The target was a bacterial protein annotated as Aquaporin Z. Its binding site comprised a loop, the helices on either side of it and the end of the chain.

Target sequence: MTMYQDLLRKIAEEKPNYNQEEIQWLFDHLGNPSPEIRNVLLNQGLHYLSKEKDTTGFSSQYGWVHAFAHGADLLTEVVCHPDFPKNRVHEVFDILGQLFKRMSIRFTDDEDWRLARVIYEPILQGKLEQEQVASWIKTVDFPIEEREDFYKFSNFRSCLVEVYVQLDQRNSLQDDLKEAIQSFQY

The binder was a nanobody, with residues numbered sequentially along each chain rather than by an antibody scheme.

Starting nanobody: QVQLVESGGGLVQAGGSLRLSCTASGYTIEFHQMAWYRQAPGKERELVAAITLRGSARYADSVKGRFTISRDNTKNTVSLQMDSLKPEDTAVYYCNAVYVDLELDELYDFWGQGTQVTVSS

The two are predicted to dock like this:
């Protein structure tokens, strides 16, 4: 009763904030049998990272990196879910793009590897087309006005390199995505 | 080693146009960003326009709609088309190129020696 109903109430809030127990509960219940509730949970999972004010995942109780890592893992599970509507793939790209554009610090705790999984795991499961990812990469750009803007490039490039390695090691990397990643150079 | 060489400056009447050009010479490097800065006497150097390797351009508010930055990556050349020039555009214009070294996690700036633009009333 309590966790589920608390999350339903939070879904209606303008700026919901989820703790680690709530994130774990969403993981455990993405397959809820009610279509309405399942769609609401998938939507919340899809947008968790876009609603996080501090993508560094700062939490004095649960450690700095855990909330961010859980958000990336949750988004991966959402995109890989059998009921994920394929016409919402562009929302995943928007969330990822905005995340990289607002990061003012260099990733130091494998955030780039965790975000790479959001891309390569759905590709491996047939949920995401490599041509779509390649097209998205070609639209991403990070102008440098301040030194901190460099970290946006560094973080994104590290993520793309991990996608490349993970797919290439499995002989799954297609030419369009390979070329798009290789062409993303400083 | 890397040298940025500006050209196209000069004297022009208000309302006129100039086209500045900057070419990187020496060892070939793909620059993430190339830019034009300017410095008028007694003032600090300010950004005029910048363009990334992928073509995203941005401008200082004072030049938006009048200046256009463009880039030819095959020639390592950046250009600034300056239309509707005003006396307050008078300055030394400097070419800037930004290189990012991922191994050292460093950003390096390279600068030209500048070209004078003078706009008379």

All structures and outcomes here were computed, not measured, so each statement about binding is a prediction from a modeled interface.

In the starting model, the nanobody's CDR2 lay along the target loop, with Thr52 and Ser56 hydrogen bonding to target Asp141 and Arg58 forming a salt bridge with target Glu145. His32 and Gln33 of CDR1 bonded to the loop's backbone, while CDR3 rested against the helix carrying target Phe150. This nanobody was the first template, the design on which substitutions were made until a better one replaced it.

The first design, F31W in CDR1, was predicted to diminish binding. The binder's Phe31 had made no steady contact with the target, and the tryptophan variant could not be placed with confidence, so the contacts offered no explanation.

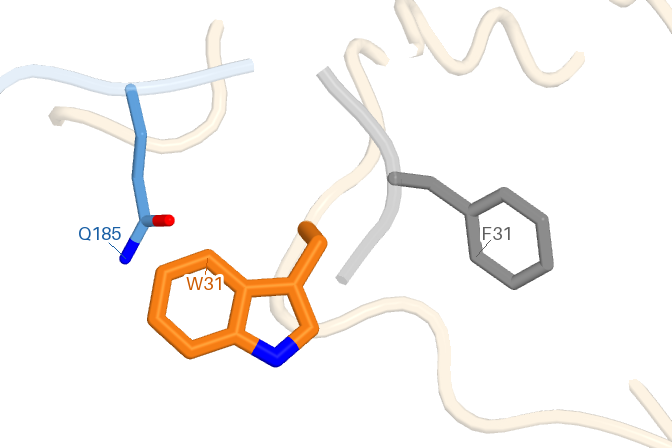
F31W is shown near Gln185, with the old side chain gray, the new one orange and target residues blue. Throughout, dashed lines are the polar contacts of just the one model drawn; only those that persist from model to model count as bonds in the text.

R54Y and G55A, made together in CDR2, were predicted to destabilize the complex greatly. The binder's Arg54 had hydrogen bonded to the backbone of target Ile137 and lain against Asp141 and Phe184, while Gly55 only grazed Asp141. No reliable pose emerged, and this design alone could not separate the two substitutions.

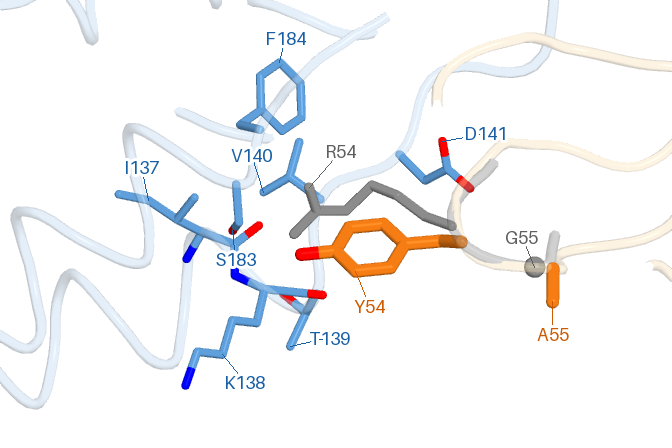
R54Y and G55A are laid onto the earlier pose, near target Ile137, Asp141 and Phe184.

With R54N, predicted affinity decreased, and the binding mode was again uncertain. Asparagine is shorter than arginine and neutral, so it may have lacked both the reach to target Ile137 and the attraction to the acidic Asp141.

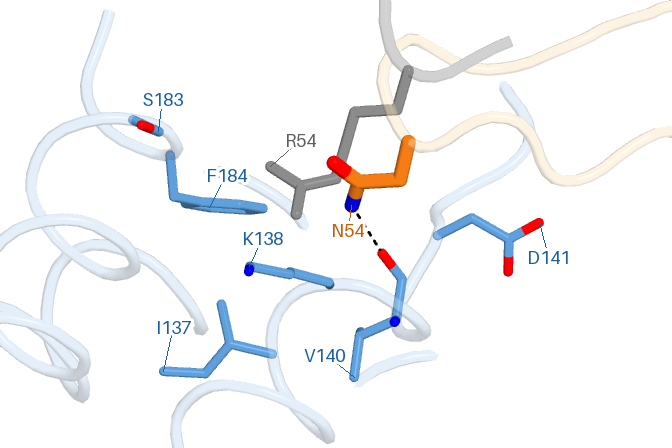
R54N is shown with target Ile137, Asp141 and Phe184.

R54Y by itself was predicted to diminish binding sharply. The model settled on no dependable pose, but the design showed that tyrosine could cause a large loss without G55A. A rigid, neutral ring was probably a poor replacement for a flexible, positive chain.

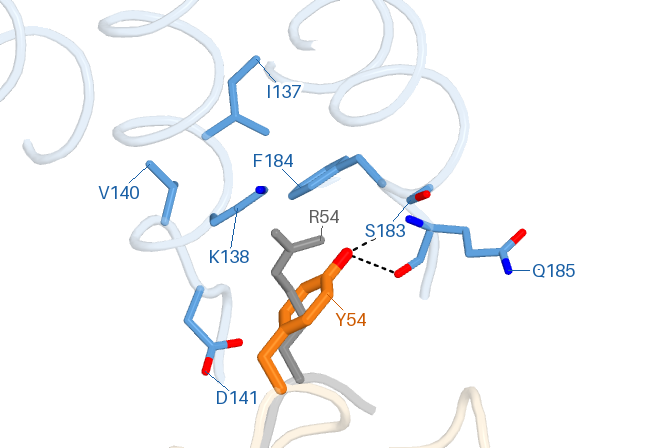
R54Y is shown among target Ile137, Val140, Asp141 and Phe184.

E30G in CDR1 was predicted to stabilize the complex, and this design became the template. Both glutamate and glycine merely brushed target Tyr186, so the effect seemed indirect. Elsewhere, the binder's Ser56 added a backbone hydrogen bond and packing with target Asp141, and its Leu102 reached Ser154, although its Leu107 left Ile144. Removing a negative charge near the target's C-terminus may have let the nanobody settle differently.

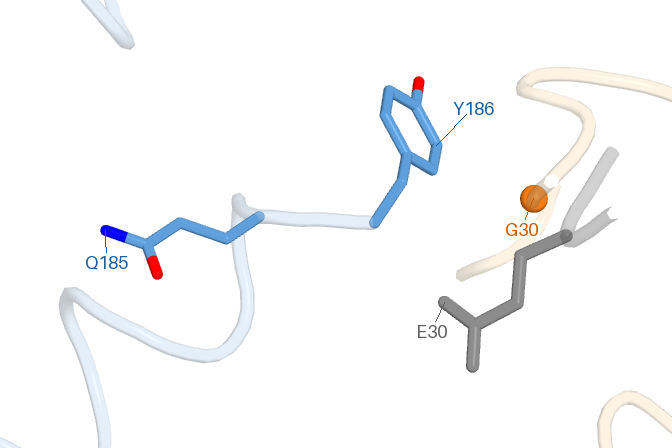
E30G is shown beside target Gln185 and Tyr186.

On the new template, R54N decreased predicted affinity. Arginine had bonded to the backbone of target Ile137 and Val140, whereas asparagine bonded to Lys138 and Val140 and kept touching Asp141 but not Phe184. The binder's His32 also lost its bond to target Phe142, and its Thr52 came away from Pro143. New packing by binder Val98 and Val100 apparently did not compensate for the looser hold on the loop.

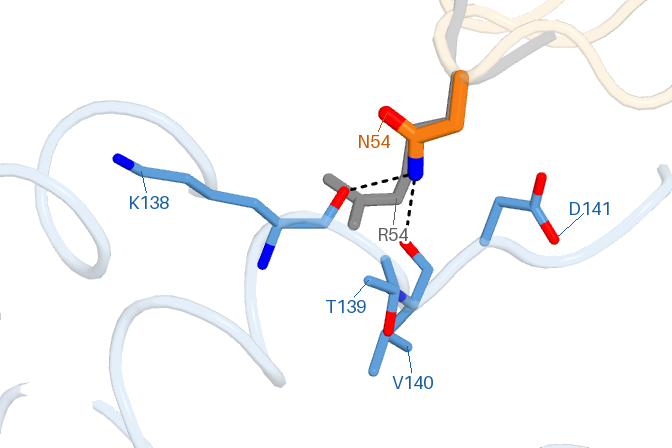
R54N is shown near target Lys138, Val140 and Asp141, with the old binder laid onto the new pose.

S56A in CDR2 was predicted to destabilize the complex severely. The binder's Ser56 had engaged target Asp141 through both side chain and backbone, and the alanine variant had no trustworthy pose. Since alanine is serine without its hydroxyl, that hydrogen bond donor was probably important.

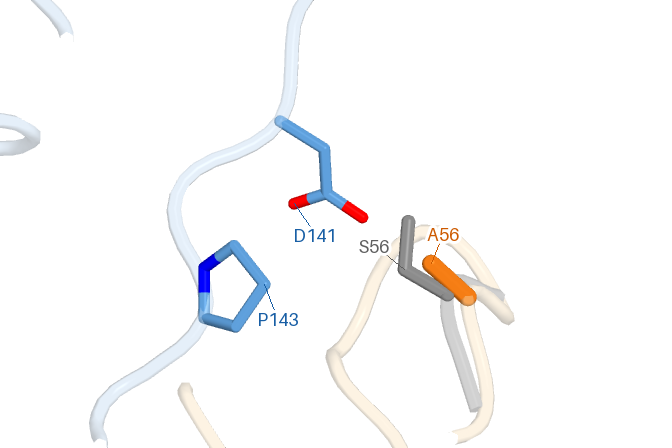
S56A is laid onto the earlier pose, beside target Asp141 and Pro143.

Predicted affinity fell steeply with S56K, which also left the pose unresolved. A lysine might seem a natural partner for target Asp141, but its charge sits at the end of a long chain. The position appeared to need a short donor that could meet the carboxylate at close range.

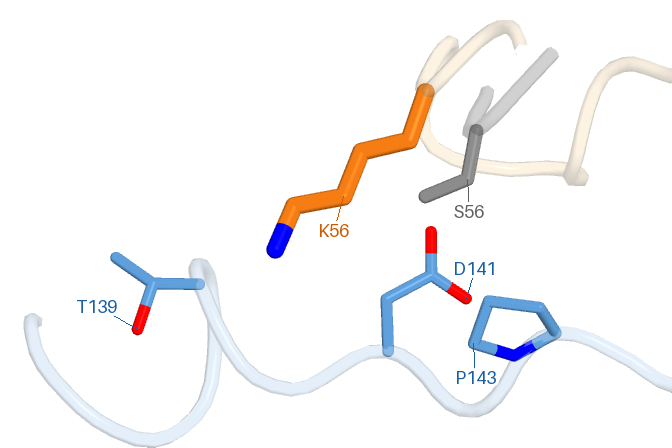
S56K is shown with target Thr139, Asp141 and Pro143.

F31I left predicted binding about the same, and the template was retained. Both side chains only skimmed target Tyr186, consistent with a position at the rim of the interface. In CDR3, Leu102 traded target Ser154 for Phe150, and Leu107 returned to Ile144.

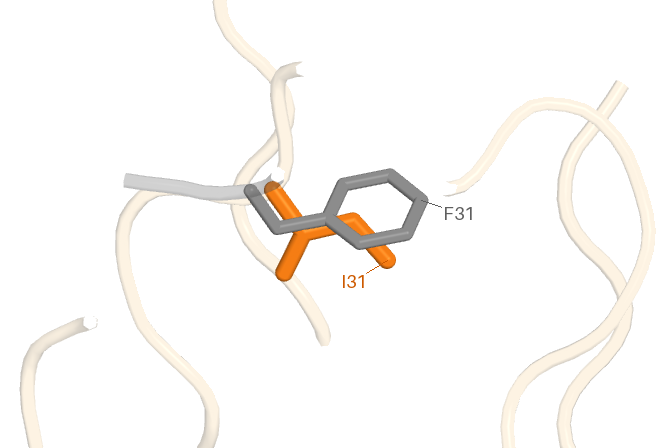
F31I is shown with no target residue close enough to be drawn.

R54Q was predicted to diminish binding. Glutamine preserved arginine's bonds to the backbone of target Ile137 and Val140, along with its packing on Asp141 and Phe184. Elsewhere, binder Ser56 lost its packing on Asp141, and His32 gained some on Phe142. With the contacts at position 54 unchanged, the missing positive charge was a plausible cause, and one shared by the asparagine and tyrosine variants.

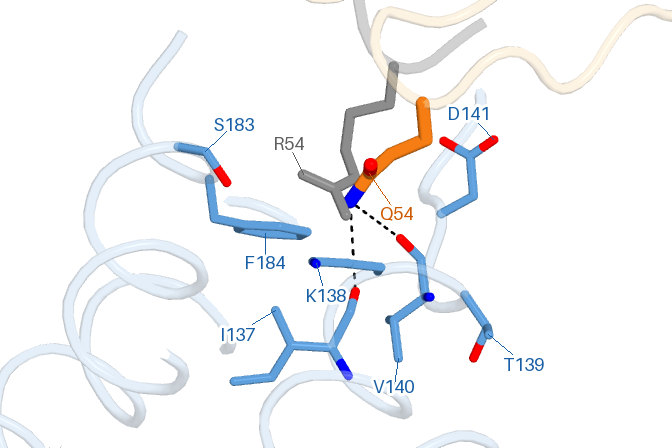
R54Q is shown with target Ile137, Val140, Asp141 and Phe184.

The combination of F31Y and S56R was predicted to weaken binding greatly. The nanobody could not be positioned reliably, leaving no evidence that the tyrosine reached target Tyr186 or that the arginine replaced serine's bonds to Asp141. Neither substitution was isolated, though the result resembled the earlier replacements of Ser56.

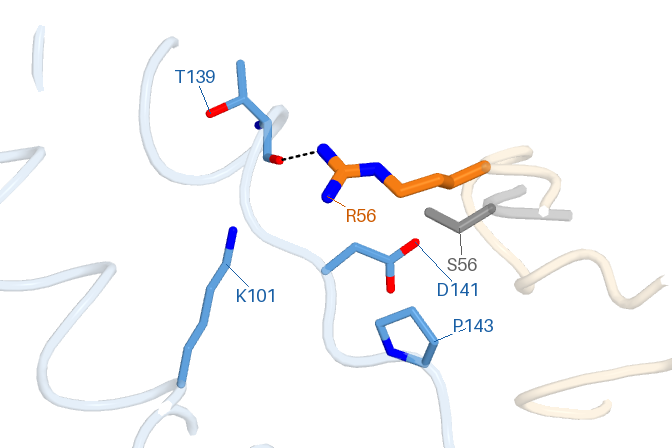
S56R is shown near target Lys101, Thr139, Asp141 and Pro143.

V100D in CDR3 caused a large decrease in predicted affinity. The binder's Val100 had rested on target Phe150, and no convincing pose was found with aspartate. A carboxylate pressed against an aromatic face would give up water with little in return, which probably made it unsuitable here.

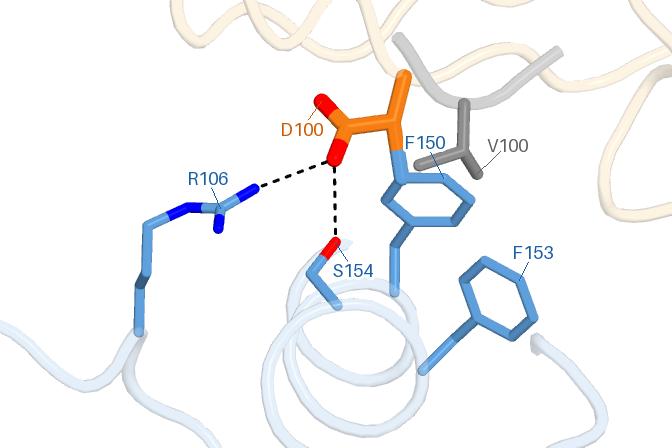
V100D is shown with target Arg106, Phe150, Phe153 and Ser154.

Together, L53F in CDR2 and V100I in CDR3 were predicted to boost binding, and both were carried into the next template. Leu53 had touched target Tyr186, and phenylalanine extended this contact to Phe153. Ile100 kept valine's contact with target Phe150, also reached Phe153 and formed a backbone hydrogen bond to Tyr186, on which the binder's Tyr99 now packed. Larger nonpolar side chains seemed to cover this aromatic patch more fully, although neither substitution could be credited alone.

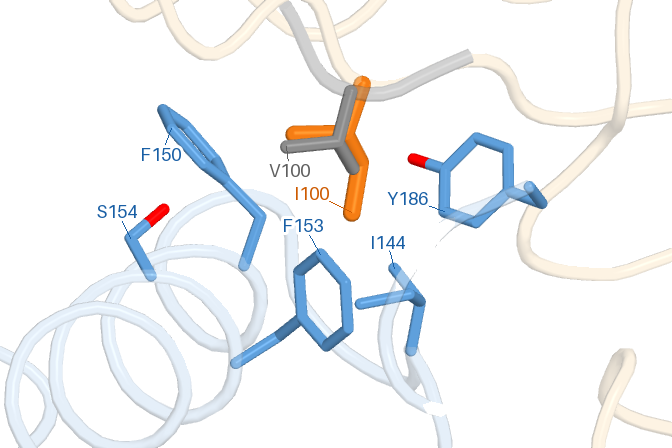
V100I is shown among target Ile144, Phe150, Phe153 and Tyr186.

T52W in CDR2 was predicted to destabilize the complex. Threonine had hydrogen bonded to target Asp141 and packed against it and Pro143. Tryptophan spread over Val140, Asp141, Phe142 and Phe184 but lacked that bond. The binder's Arg54 also lost its hold on Val140 and Asp141, and Ser56 lost its backbone bond to Asp141. Despite new contacts with target Ser183 and Tyr186, the bulky ring seemed to disrupt more than it supplied.

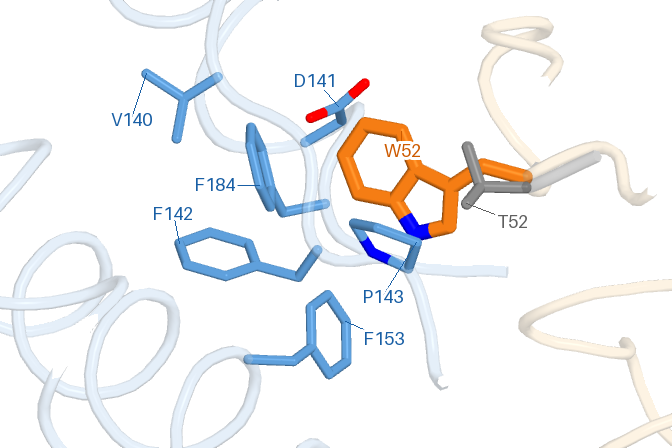
T52W is shown with target Val140, Asp141, Phe142 and Phe184.

Predicted affinity increased with H32Y in CDR1, which joined the template. Like histidine, tyrosine hydrogen bonded to the backbone of target Phe142 and packed against Phe142, Ile144, Phe153 and Tyr186. The unchanged partners did not explain the gain, but the larger ring may have filled this hydrophobic pocket more snugly.

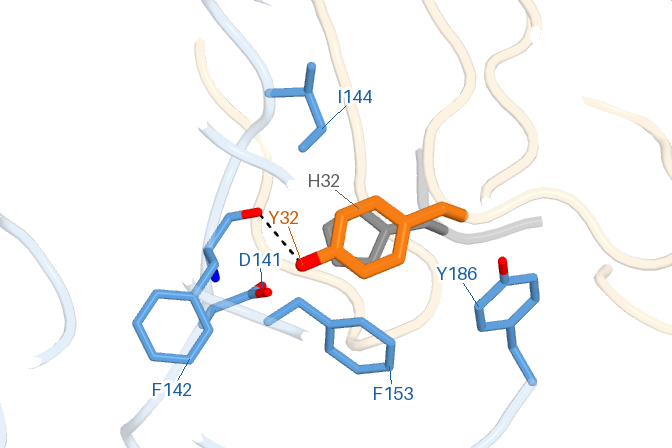
H32Y is shown with target Phe142, Ile144, Phe153 and Tyr186.

Y32A was predicted to diminish binding drastically. Alanine kept none of tyrosine's steady contacts, and the binder's Phe53 lost target Tyr186 while its Arg54 lost its bonds to Ser183. Scattered new packing on target Lys138, Ile144 and Tyr186 did not make up the difference, suggesting that the ring at position 32 anchored its neighbors too.

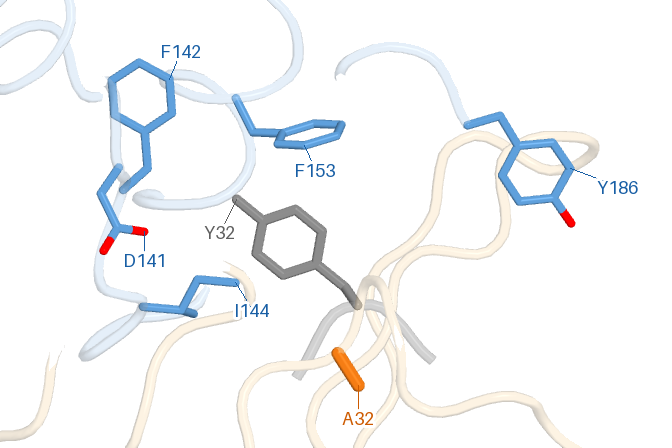
Y32A is shown with target Phe142, Ile144, Phe153 and Tyr186.

G30M made little difference to predicted affinity and was not adopted. Where glycine had scarcely met target Tyr186, methionine packed against it and added a backbone hydrogen bond. Extra contact at this edge apparently counted for little, and the result fit the idea that the earlier gain came from removing glutamate.

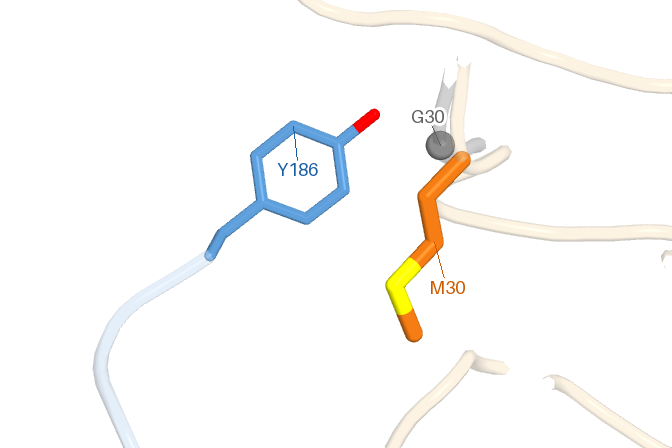
G30M is shown beside target Tyr186.

With L102V in CDR3, the predicted stability of the complex was essentially unchanged, so leucine stayed. Valine kept the contacts with target Phe153 and Arg157 but lost Ser154, and the binder's Asp105 no longer packed on Phe150. Those lost contacts were probably minor.

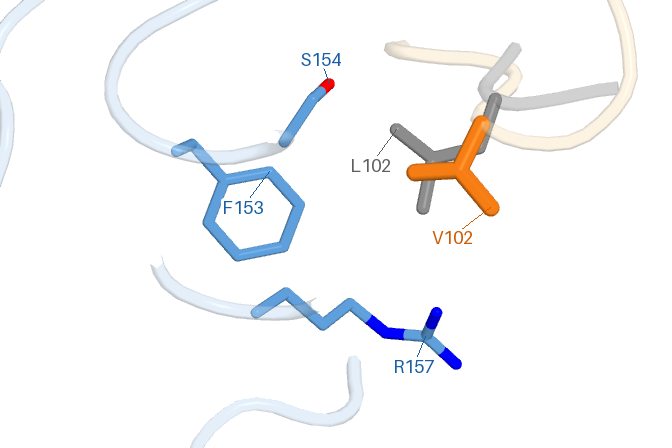
L102V is shown with target Phe153, Ser154 and Arg157.

The best design overall carried E30G, H32Y, L53F and V100I. It was predicted to bind far better than the starting nanobody, with moderate confidence in its modeled interface.

Final nanobody: QVQLVESGGGLVQAGGSLRLSCTASGYTIGFYQMAWYRQAPGKERELVAAITFRGSARYADSVKGRFTISRDNTKNTVSLQMDSLKPEDTAVYYCNAVYIDLELDELYDFWGQGTQVTVSS

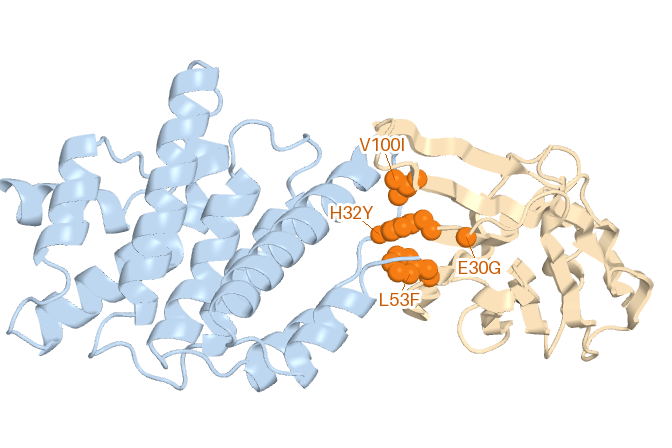
The whole final complex is shown with the target pale blue, the binder pale orange and the side chains that differ from the start as orange spheres.

For this target, the predictions favored a polar grip on the loop combined with hydrophobic packing beside it. Target Asp141 was best served by small hydroxyl side chains at binder positions 52 and 56, with arginine at 54 reaching the nearby backbone. The patch formed by target Phe142, Ile144, Phe150, Phe153 and Tyr186 suited tyrosine at binder position 32 and the pairing of phenylalanine at 53 with isoleucine at 100. Salt bridges from binder Arg58 to target Glu145 and from binder Asp105 to target Arg106 were present at the start and the end, but were never tested by substitution.

Binder position 30 tolerated glycine or methionine, 31 phenylalanine or isoleucine, and 102 leucine or valine. The predictions disfavored acidic residues at 30 and 100, tryptophan at 31 or 52, alanine at 32, and every replacement tried for Arg54 or Ser56.